The target was an HPt domain-containing protein from Flavobacteriia, with the sequence: MEQPNLSLIKEIAGNDEDFQNSIFSILKKEFPIERDLYMENFGAQDLEKAADDVHKLKHKISLLGLPKGFEIATKYEKELRASNTELHDNFVEILNKIHVYLNN

The starting binder was a nanobody, numbered sequentially along its chain: QLQLVETGGGLVKPGGSLRLSCVVSGFNFINSFMAWVRQAPGKELEWVSSIYISDGYAYYEDSVKGRFTISTDNAKNTLYLQMSSLKPEDTAVYYCAREVLSGTNFKYWGQGTQVTVSS

Computed backbone of the complex, before any changes:
């Protein structure tokens, strides 16, 4: 079972610790805003905007070392644009893992 | 060594086509978001298109949708941008880059290839 981690960020950053810290800081700032917007748009049944929110969030899911979560999010984005909400709970579970990780 | 090398630029008439290539080495290409970013003379950098290499899912800036196609040949670690229906406004230096955050943050850039669309 995969858990959030910094392996990909560290690989991209190489020896550039300032870059790594900057990216992590951006993640901590942006993720809760984007999660809240997703929940708002989904709750309002604006599934096209919810899909746009999933698009932004899945990039962060991948960056935080969750390739299986990214696969689910990619499928979910496409399903939302076709008005299929079946993967909502799975997607929220992924978001909750990230939320816990970033606030630890 | 990490390297990104763009080729395929040139002079083309409006309505024409070009295919840009970017050969990538020195990082795990499969687990990467890759992007094309362009800079027109006197303008800021503009994100054009992105792709997640492992599943091929592609994203485009609105002004190029339907005209440009991003793709990969993973066996050759090569990223492509097929450009069709080219307009003078597409004139720019085109860079490939490793995308870190969607459309906004990039690490590791190629040197760029010049595309000129002119009568």
């Amino acid at each position: 079972m995969e858990q959030p981690n910094l392996s990909l960020i560290k690989e991209i950053a190489g020896n550039d610790e300032d870059f790594q810290n900057s990216i992590f800081s951006i993640l901590k700032k942006e993720f809760p805003i984007e999660r809240d917007l997703y929940m708002e748009n989904f709750g309002a049944q604006d599934l096209e905007k919810a899909a746009d929110d999933v698009h932004k969030l899945k990039h962060k899911i991948s960056l935080l070392g969750l390739p299986k979560g990214f696969e689910i999010a990619t499928k979910y984005e496409k399903e939302l644009r076709a008005s299929n909400t079946e993967l909502h709970d799975n997607f929220v579970e992924i978001l909750n893992k990230i939320h816990v990780y970033l606030n630890n | 060594q990490l390297q990104l090398v763009e080729t395929g630029g040139g002079l083309v008439k409006p309505g024409g086509s070009l295919r840009l290539s970017c050969v990538v080495s020195g990082f795990n290409f499969i687990n990467s978001f890759m992007a094309w970013v362009r800079q027109a003379p006197g303008k800021e950098l503009e994100w054009v298109s992105s792709i997640y290499i492992s599943d091929g899912y592609a994203y485009y800036e609105d002004s190029v949708k339907g005209r440009f196609t991003i793709s990969t040949d993973n066996a050759k670690n090569t990223l492509y941008l097929q450009m069709s229906s080219l307009k003078p406004e597409d004139t720019a230096v085109y860079y490939c880059a490793r995308e870190v955050l969607s459309g906004t943050n990039f690490k590791y850039w190629g040197q760029g290839t010049q595309v000129t669309v002119s009568s």

All structures and effects on binding were computed, not measured by experiment.

Our model suggested that F33I, in CDR1, hindered recognition of the target. Binder Phe33 had rested against target His59 and Phe70, whereas the isoleucine variant could not be placed reliably. A smaller, branched side chain probably suited these two rings less well. The starting design remained the baseline.

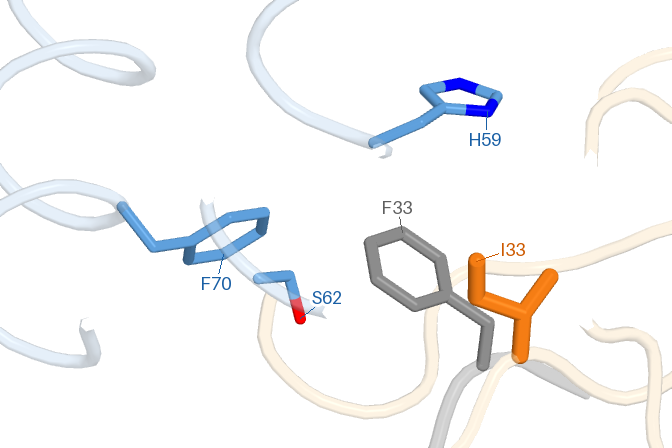
F33I is shown near target His59, Ser62 and Phe70, with the old side chain in gray, the new one in orange and target residues in blue. Throughout, dashed lines are the polar contacts of just the one model drawn; the text goes by what most predictions agree on, which may be fewer bonds.

In the N28R variant, predicted binding was about as strong as in the baseline. Both side chains at this CDR1 position only grazed target Glu11, and arginine formed no salt bridge with it. The substitution was not kept.

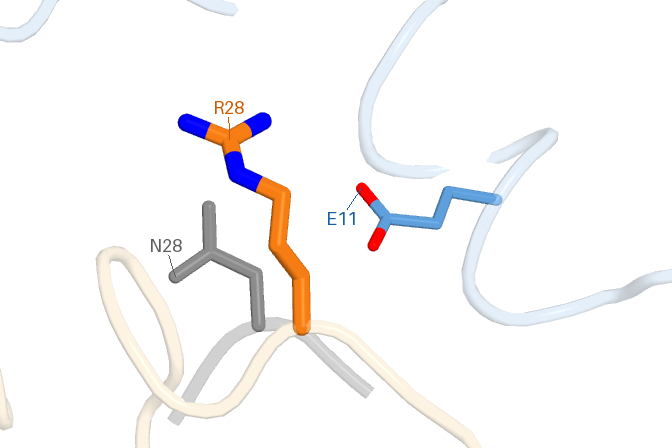
N28R is shown beside target Glu11.

For the binder carrying E99D and L101Q in CDR3, modelled association was strongly disfavored. Binder Glu99 had hydrogen-bonded to target His59, and binder Leu101 had packed against target Ile26, Lys60 and Leu63. No reliable complex emerged. Either the shorter reach of aspartate or the polarity of glutamine could have been responsible.

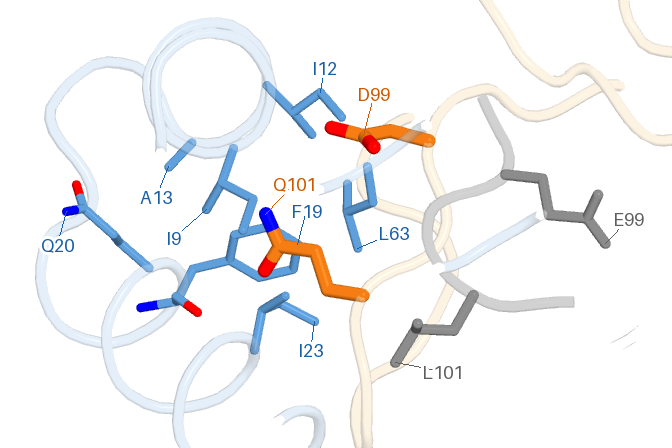
L101Q and E99D are overlaid on the baseline pose, with target residues including Phe19, Ile23 and Leu63.

Together, S102Y and K107R appeared inconsequential for predicted binding. In CDR3, Tyr102 extended serine's contact with target His59 to His55 and Lys56. Arg107 preserved the salt bridge to target Asp16 and added hydrogen bonds to the target backbone at Ile12 and Ala13. Binder Tyr59, however, lost its hydrogen bond to target Lys58. The added contacts brought no net gain, and the baseline stood.

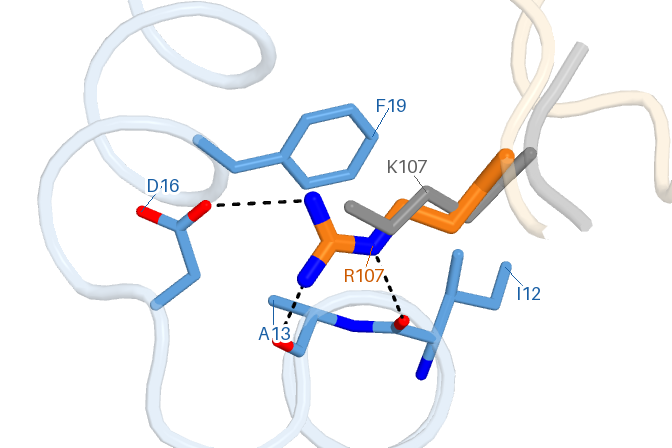
K107R is shown with target Ile12, Ala13, Asp16 and Phe19.

The calculations indicated that Y57L with S102A enhanced recognition. In CDR2, Tyr57 had lain against target Glu77 and Lys78, while leucine only brushed these residues and Lys58. Binder Ala102 retained the contact with target His59 and added Lys56, perhaps because a methyl group suited the lysine's hydrocarbon stem. Neither substitution could be credited alone, and both entered the baseline.

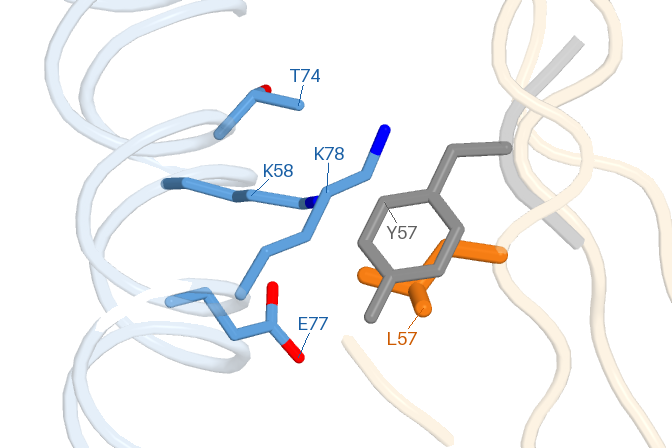
Y57L is shown with target Lys58, Thr74, Glu77 and Lys78.

With R98T and Y108M, computed binding was far weaker than in the baseline. Both original CDR3 residues had contacted target Ile12, and Tyr108 had also hydrogen-bonded to its backbone. The variant's placement was uncertain, but threonine lacks arginine's reach and methionine cannot donate that hydrogen bond.

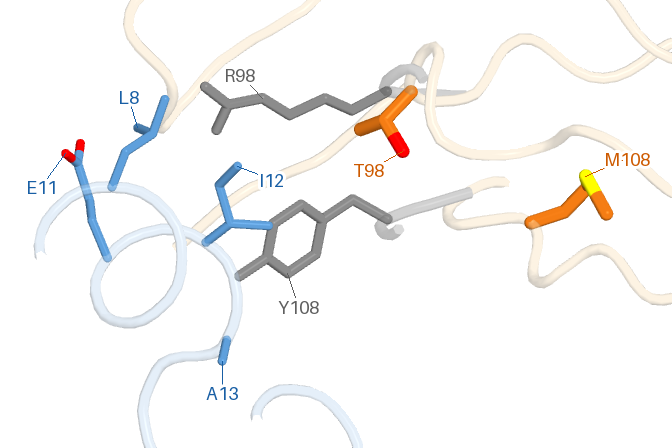
Y108M and R98T are overlaid on the baseline pose near target Leu8, Glu11, Ile12 and Ala13.

For the L101Y binder, predicted association was much less favorable than for the baseline. Leucine had fitted against target Ile26, Lys60 and Leu63, and tyrosine yielded no dependable binding geometry. Its larger ring and polar hydroxyl were probably hard to accommodate in this mostly nonpolar patch.

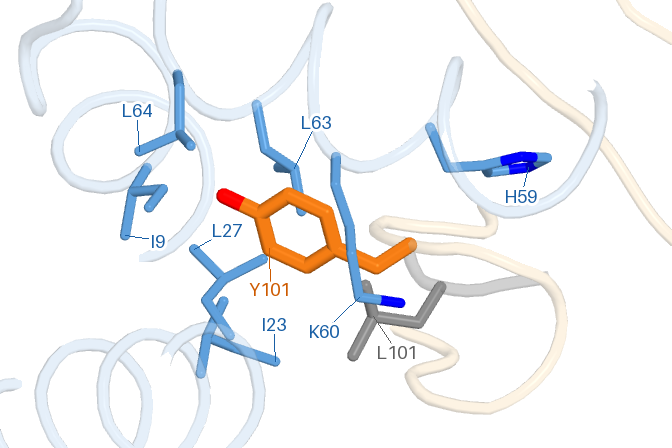
L101Y is overlaid on the baseline pose, with target residues including Ile23, Leu27, Lys60 and Leu63.

The combination of L57Y and A58G appeared beneficial to modelled binding. Leu57 had made only glancing contact with target Lys58, Glu77 and Lys78, and the restored tyrosine held no stable contact. Neither residue at binder position 58 engaged the target steadily. The contacts therefore did not explain the gain, although glycine may have eased the CDR2 backbone conformation. Both substitutions were carried forward.

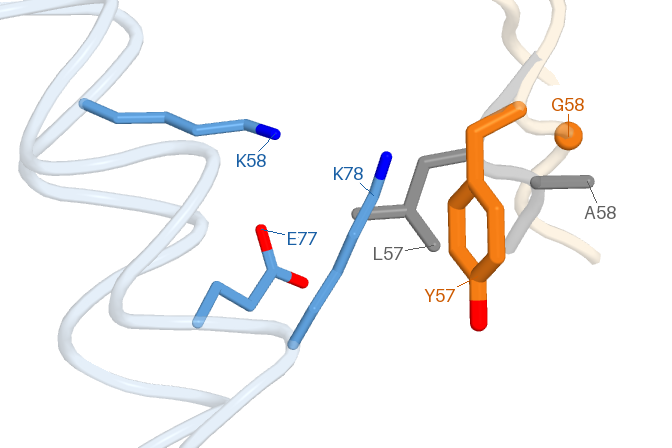
L57Y and A58G are shown with target Lys58, Glu77 and Lys78.

Our model suggested that F33L with D55M severely hindered recognition. In the baseline, Phe33 lay against target Lys58, His59 and Phe70, while Asp55 in CDR2 only skimmed target Thr74. The variant could not be positioned with confidence. Loss of the aromatic ring was a plausible cause, though it was not isolated here.

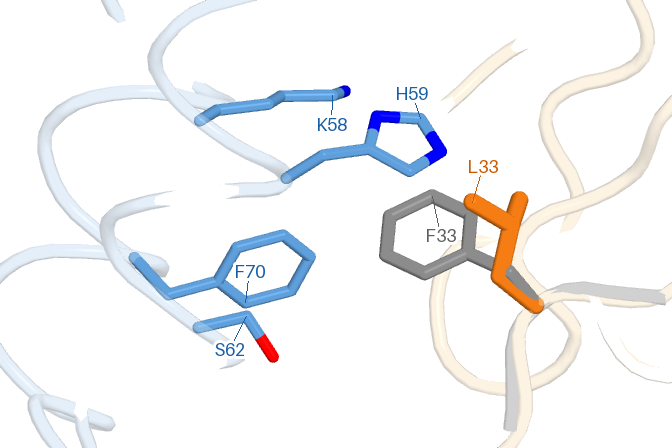
F33L is overlaid on the baseline pose near target Lys58, His59, Ser62 and Phe70.

In the variant combining Y59R and K107Y, binding was predicted to be far weaker. Tyr59 in CDR2 had hydrogen-bonded to target His55, Lys58 and Glu77. Arginine kept only the packing against His55 and brought a positive charge near target Arg81. Binder Tyr107 still touched target Ile12 and Phe19, but a hydrogen bond replaced the salt bridge to Asp16. Both changes probably worsened the electrostatic match.

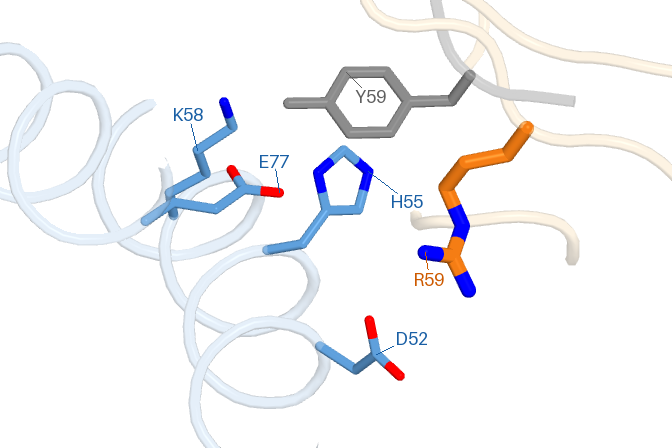
Y59R is shown with target Asp52, His55, Lys58 and Glu77.

For the binder carrying F106Y, computed association was on par with the baseline. Either ring at this CDR3 position made only marginal contact with target Phe19, and the added hydroxyl found no partner on the target. Phenylalanine was retained.

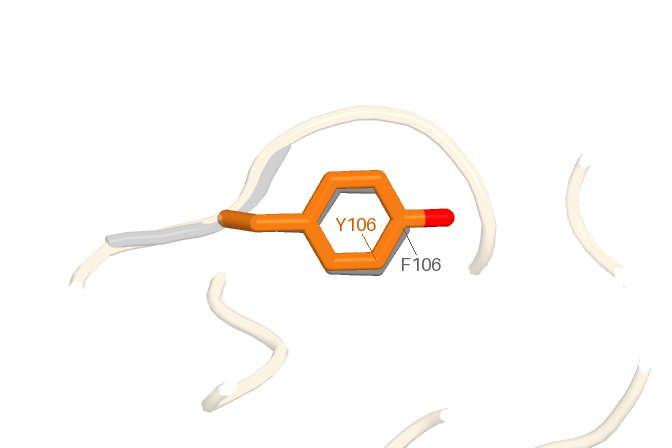
F106Y is shown with no target residue close enough to be drawn.

On its own, Y59R appeared detrimental to predicted binding. Arginine again stayed against target His55 but lost tyrosine's hydrogen bonds to His55, Lys58 and Glu77. The penalty was smaller than with K107Y included, which suggested that binder Lys107 and its salt bridge also contributed.

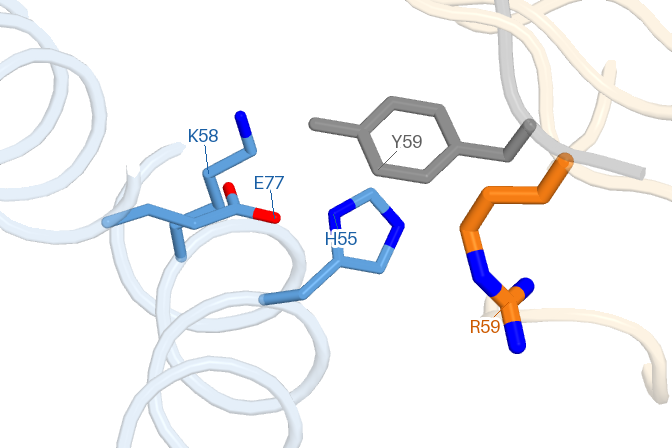
Y59R is shown with target His55, Lys58 and Glu77.

The model indicated that F33T with Y59A greatly impaired recognition. These substitutions removed the ring that had met target Lys58, His59 and Phe70, along with the tyrosine that had bonded to target His55, Lys58 and Glu77. No credible complex was obtained, presumably because the small replacements could not fill those roles.

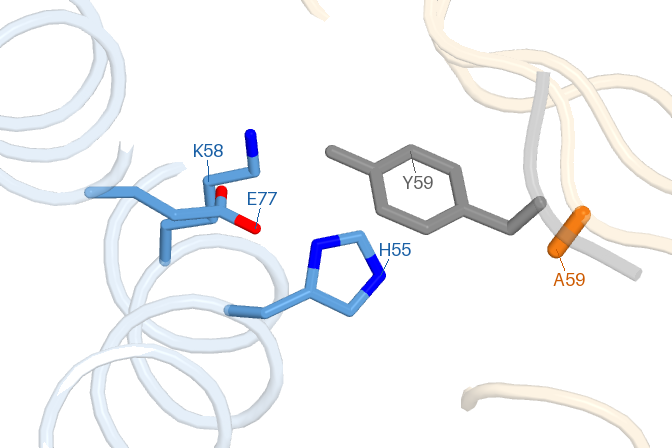
Y59A is shown with target His55, Lys58 and Glu77.

With D55Y and R98E, expected binding was much weaker than in the baseline. Asp55 had scarcely reached target Thr74, and Arg98 had leaned on target Ile12. The new contacts could not be established. Charge reversal near target Glu11, the salt-bridge partner of Arg98 in the starting design, may have contributed, as may the bulk of the tyrosine.

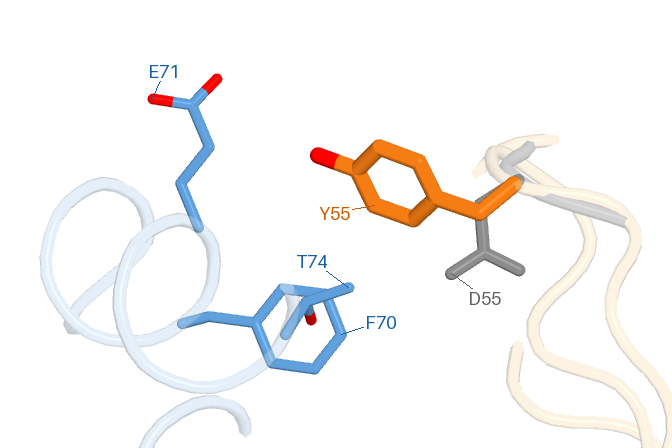
D55Y is overlaid on the baseline pose near target Phe70, Glu71 and Thr74.

For the binder carrying A102K and Y108F, modelled association was heavily disfavored. Lys102 kept alanine's contact with target His59 and gained a hydrogen bond to His55, but no longer met Lys56. Phe108, lacking the hydroxyl, lost the backbone hydrogen bond to target Ile12 and most of its packing there. Binder Tyr59 also disengaged from target Glu77. These losses apparently outweighed the new bond.

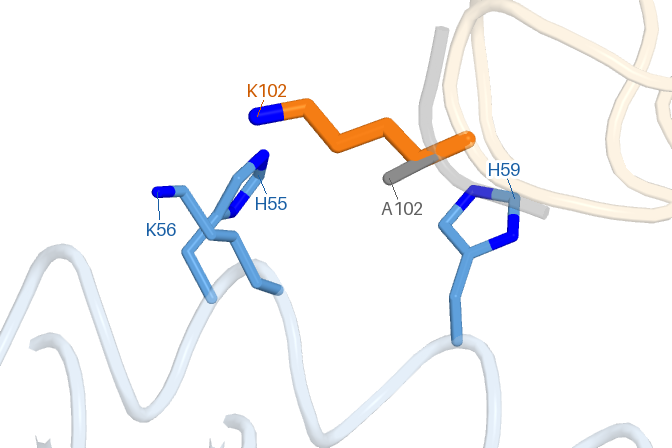
A102K is shown with target His55, Lys56 and His59.

I53P appeared beneficial to computed binding and joined the baseline. Neither isoleucine nor proline at this CDR2 position touched the target consistently, so the contacts offered no explanation. Proline restricts the backbone and may have steadied the loop next to binder Tyr52, which met target Phe70.

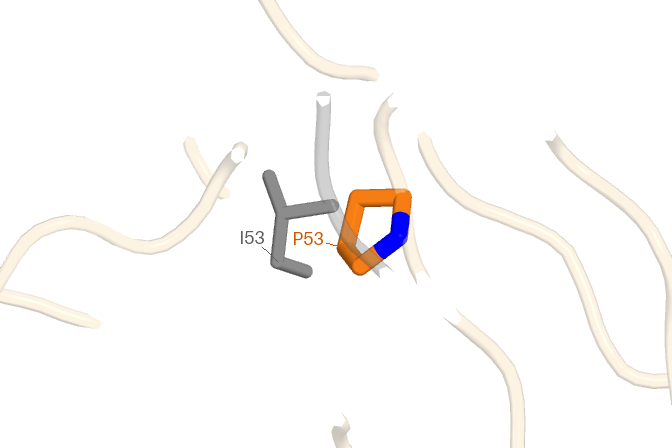
I53P is shown with no target residue near enough to be drawn.

Our model suggested that Y59V hindered recognition. Tyrosine had packed against and hydrogen-bonded to target His55 and Glu77, whereas valine kept only the packing with His55. As with arginine, the result pointed to a preference for a ring bearing a hydroxyl.

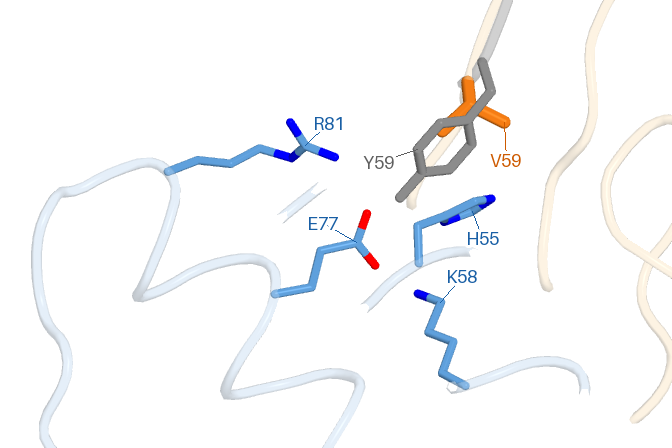
Y59V is shown with target His55, Lys58, Glu77 and Arg81.

In the F106L variant, predicted binding was far weaker than in the baseline. Leucine, like phenylalanine, only grazed target Phe19. However, binder Ala102 lost its contacts with target Lys56 and His59, and binder Tyr108 lost its packing against target Ile12. Since tyrosine had been tolerated, an aromatic ring here probably supported the shape of CDR3.

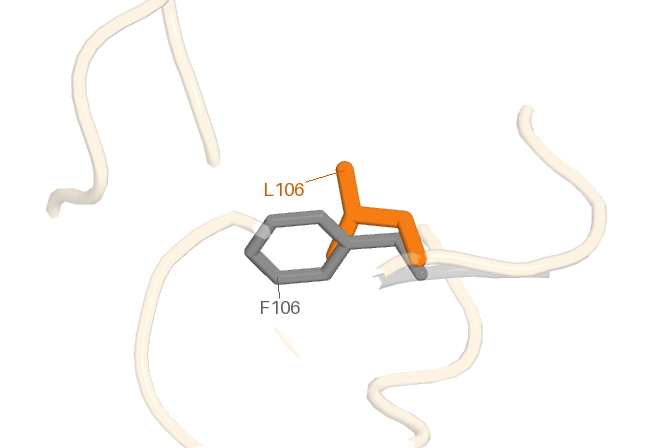
F106L is shown with no target residue within drawing range.

For the binder carrying L101S, computed association was strongly disfavored. Serine gave up leucine's contacts with target Ile26, Lys60 and Leu63 and merely brushed His59. Taken with the tyrosine result, this implied that the site required both nonpolar character and a suitable size.

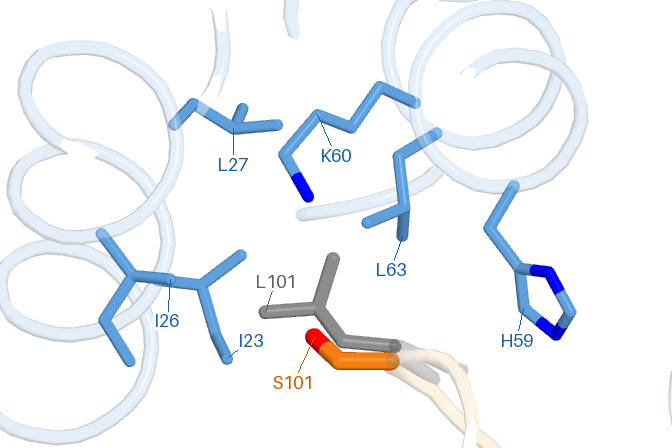
L101S is shown with target residues including Ile26, His59, Lys60 and Leu63.

The best design overall carried I53P, A58G and S102A, with position 57 back at tyrosine. It gave a confidently modelled interface and was predicted to bind far better than the start. Its sequence was: QLQLVETGGGLVKPGGSLRLSCVVSGFNFINSFMAWVRQAPGKELEWVSSIYPSDGYGYYEDSVKGRFTISTDNAKNTLYLQMSSLKPEDTAVYYCAREVLAGTNFKYWGQGTQVTVSS

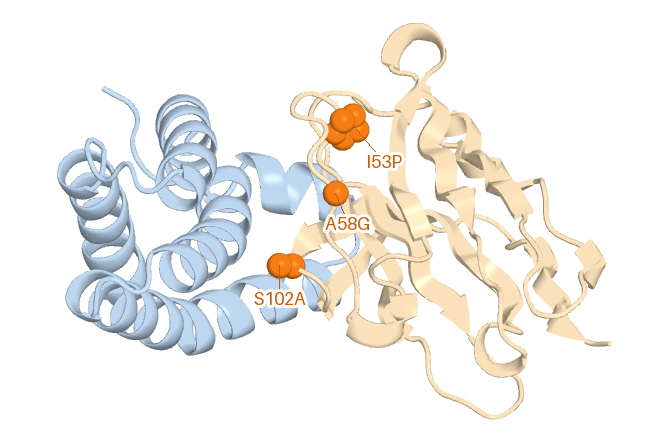
The final complex is shown with the target in pale blue, the binder in pale orange and the side chains changed by I53P, A58G and S102A as orange spheres.

Overall, the predictions favored a binder that covered the target's nonpolar helical surface with aliphatic side chains, with Val100 against target Phe19, Ile23 and Leu63, and Leu101 against target Ile26, Lys60 and Leu63. They also favored aromatic Phe33 against target His59 and Phe70, and hydrogen-bonding Tyr59 at target His55 and Glu77. The best design retained further contacts from binder Glu99 to target His59, from positively charged Lys107 to target Asp16, and from Arg98 and Tyr108 to target Ile12, although these positions were changed only in pairs. Small residues at binder positions 58 and 102 featured in improved variants, while Pro53 and an aromatic residue at 106 seemed to help through loop shape.

The predictions argued against polar or oversized residues at binder position 101 and against removing the rings at 33, 59 or 106. More tentatively, they disfavored losing the positive charges at 98 and 107 or the hydroxyl at 108. Extra contacts alone did not ensure better predicted binding.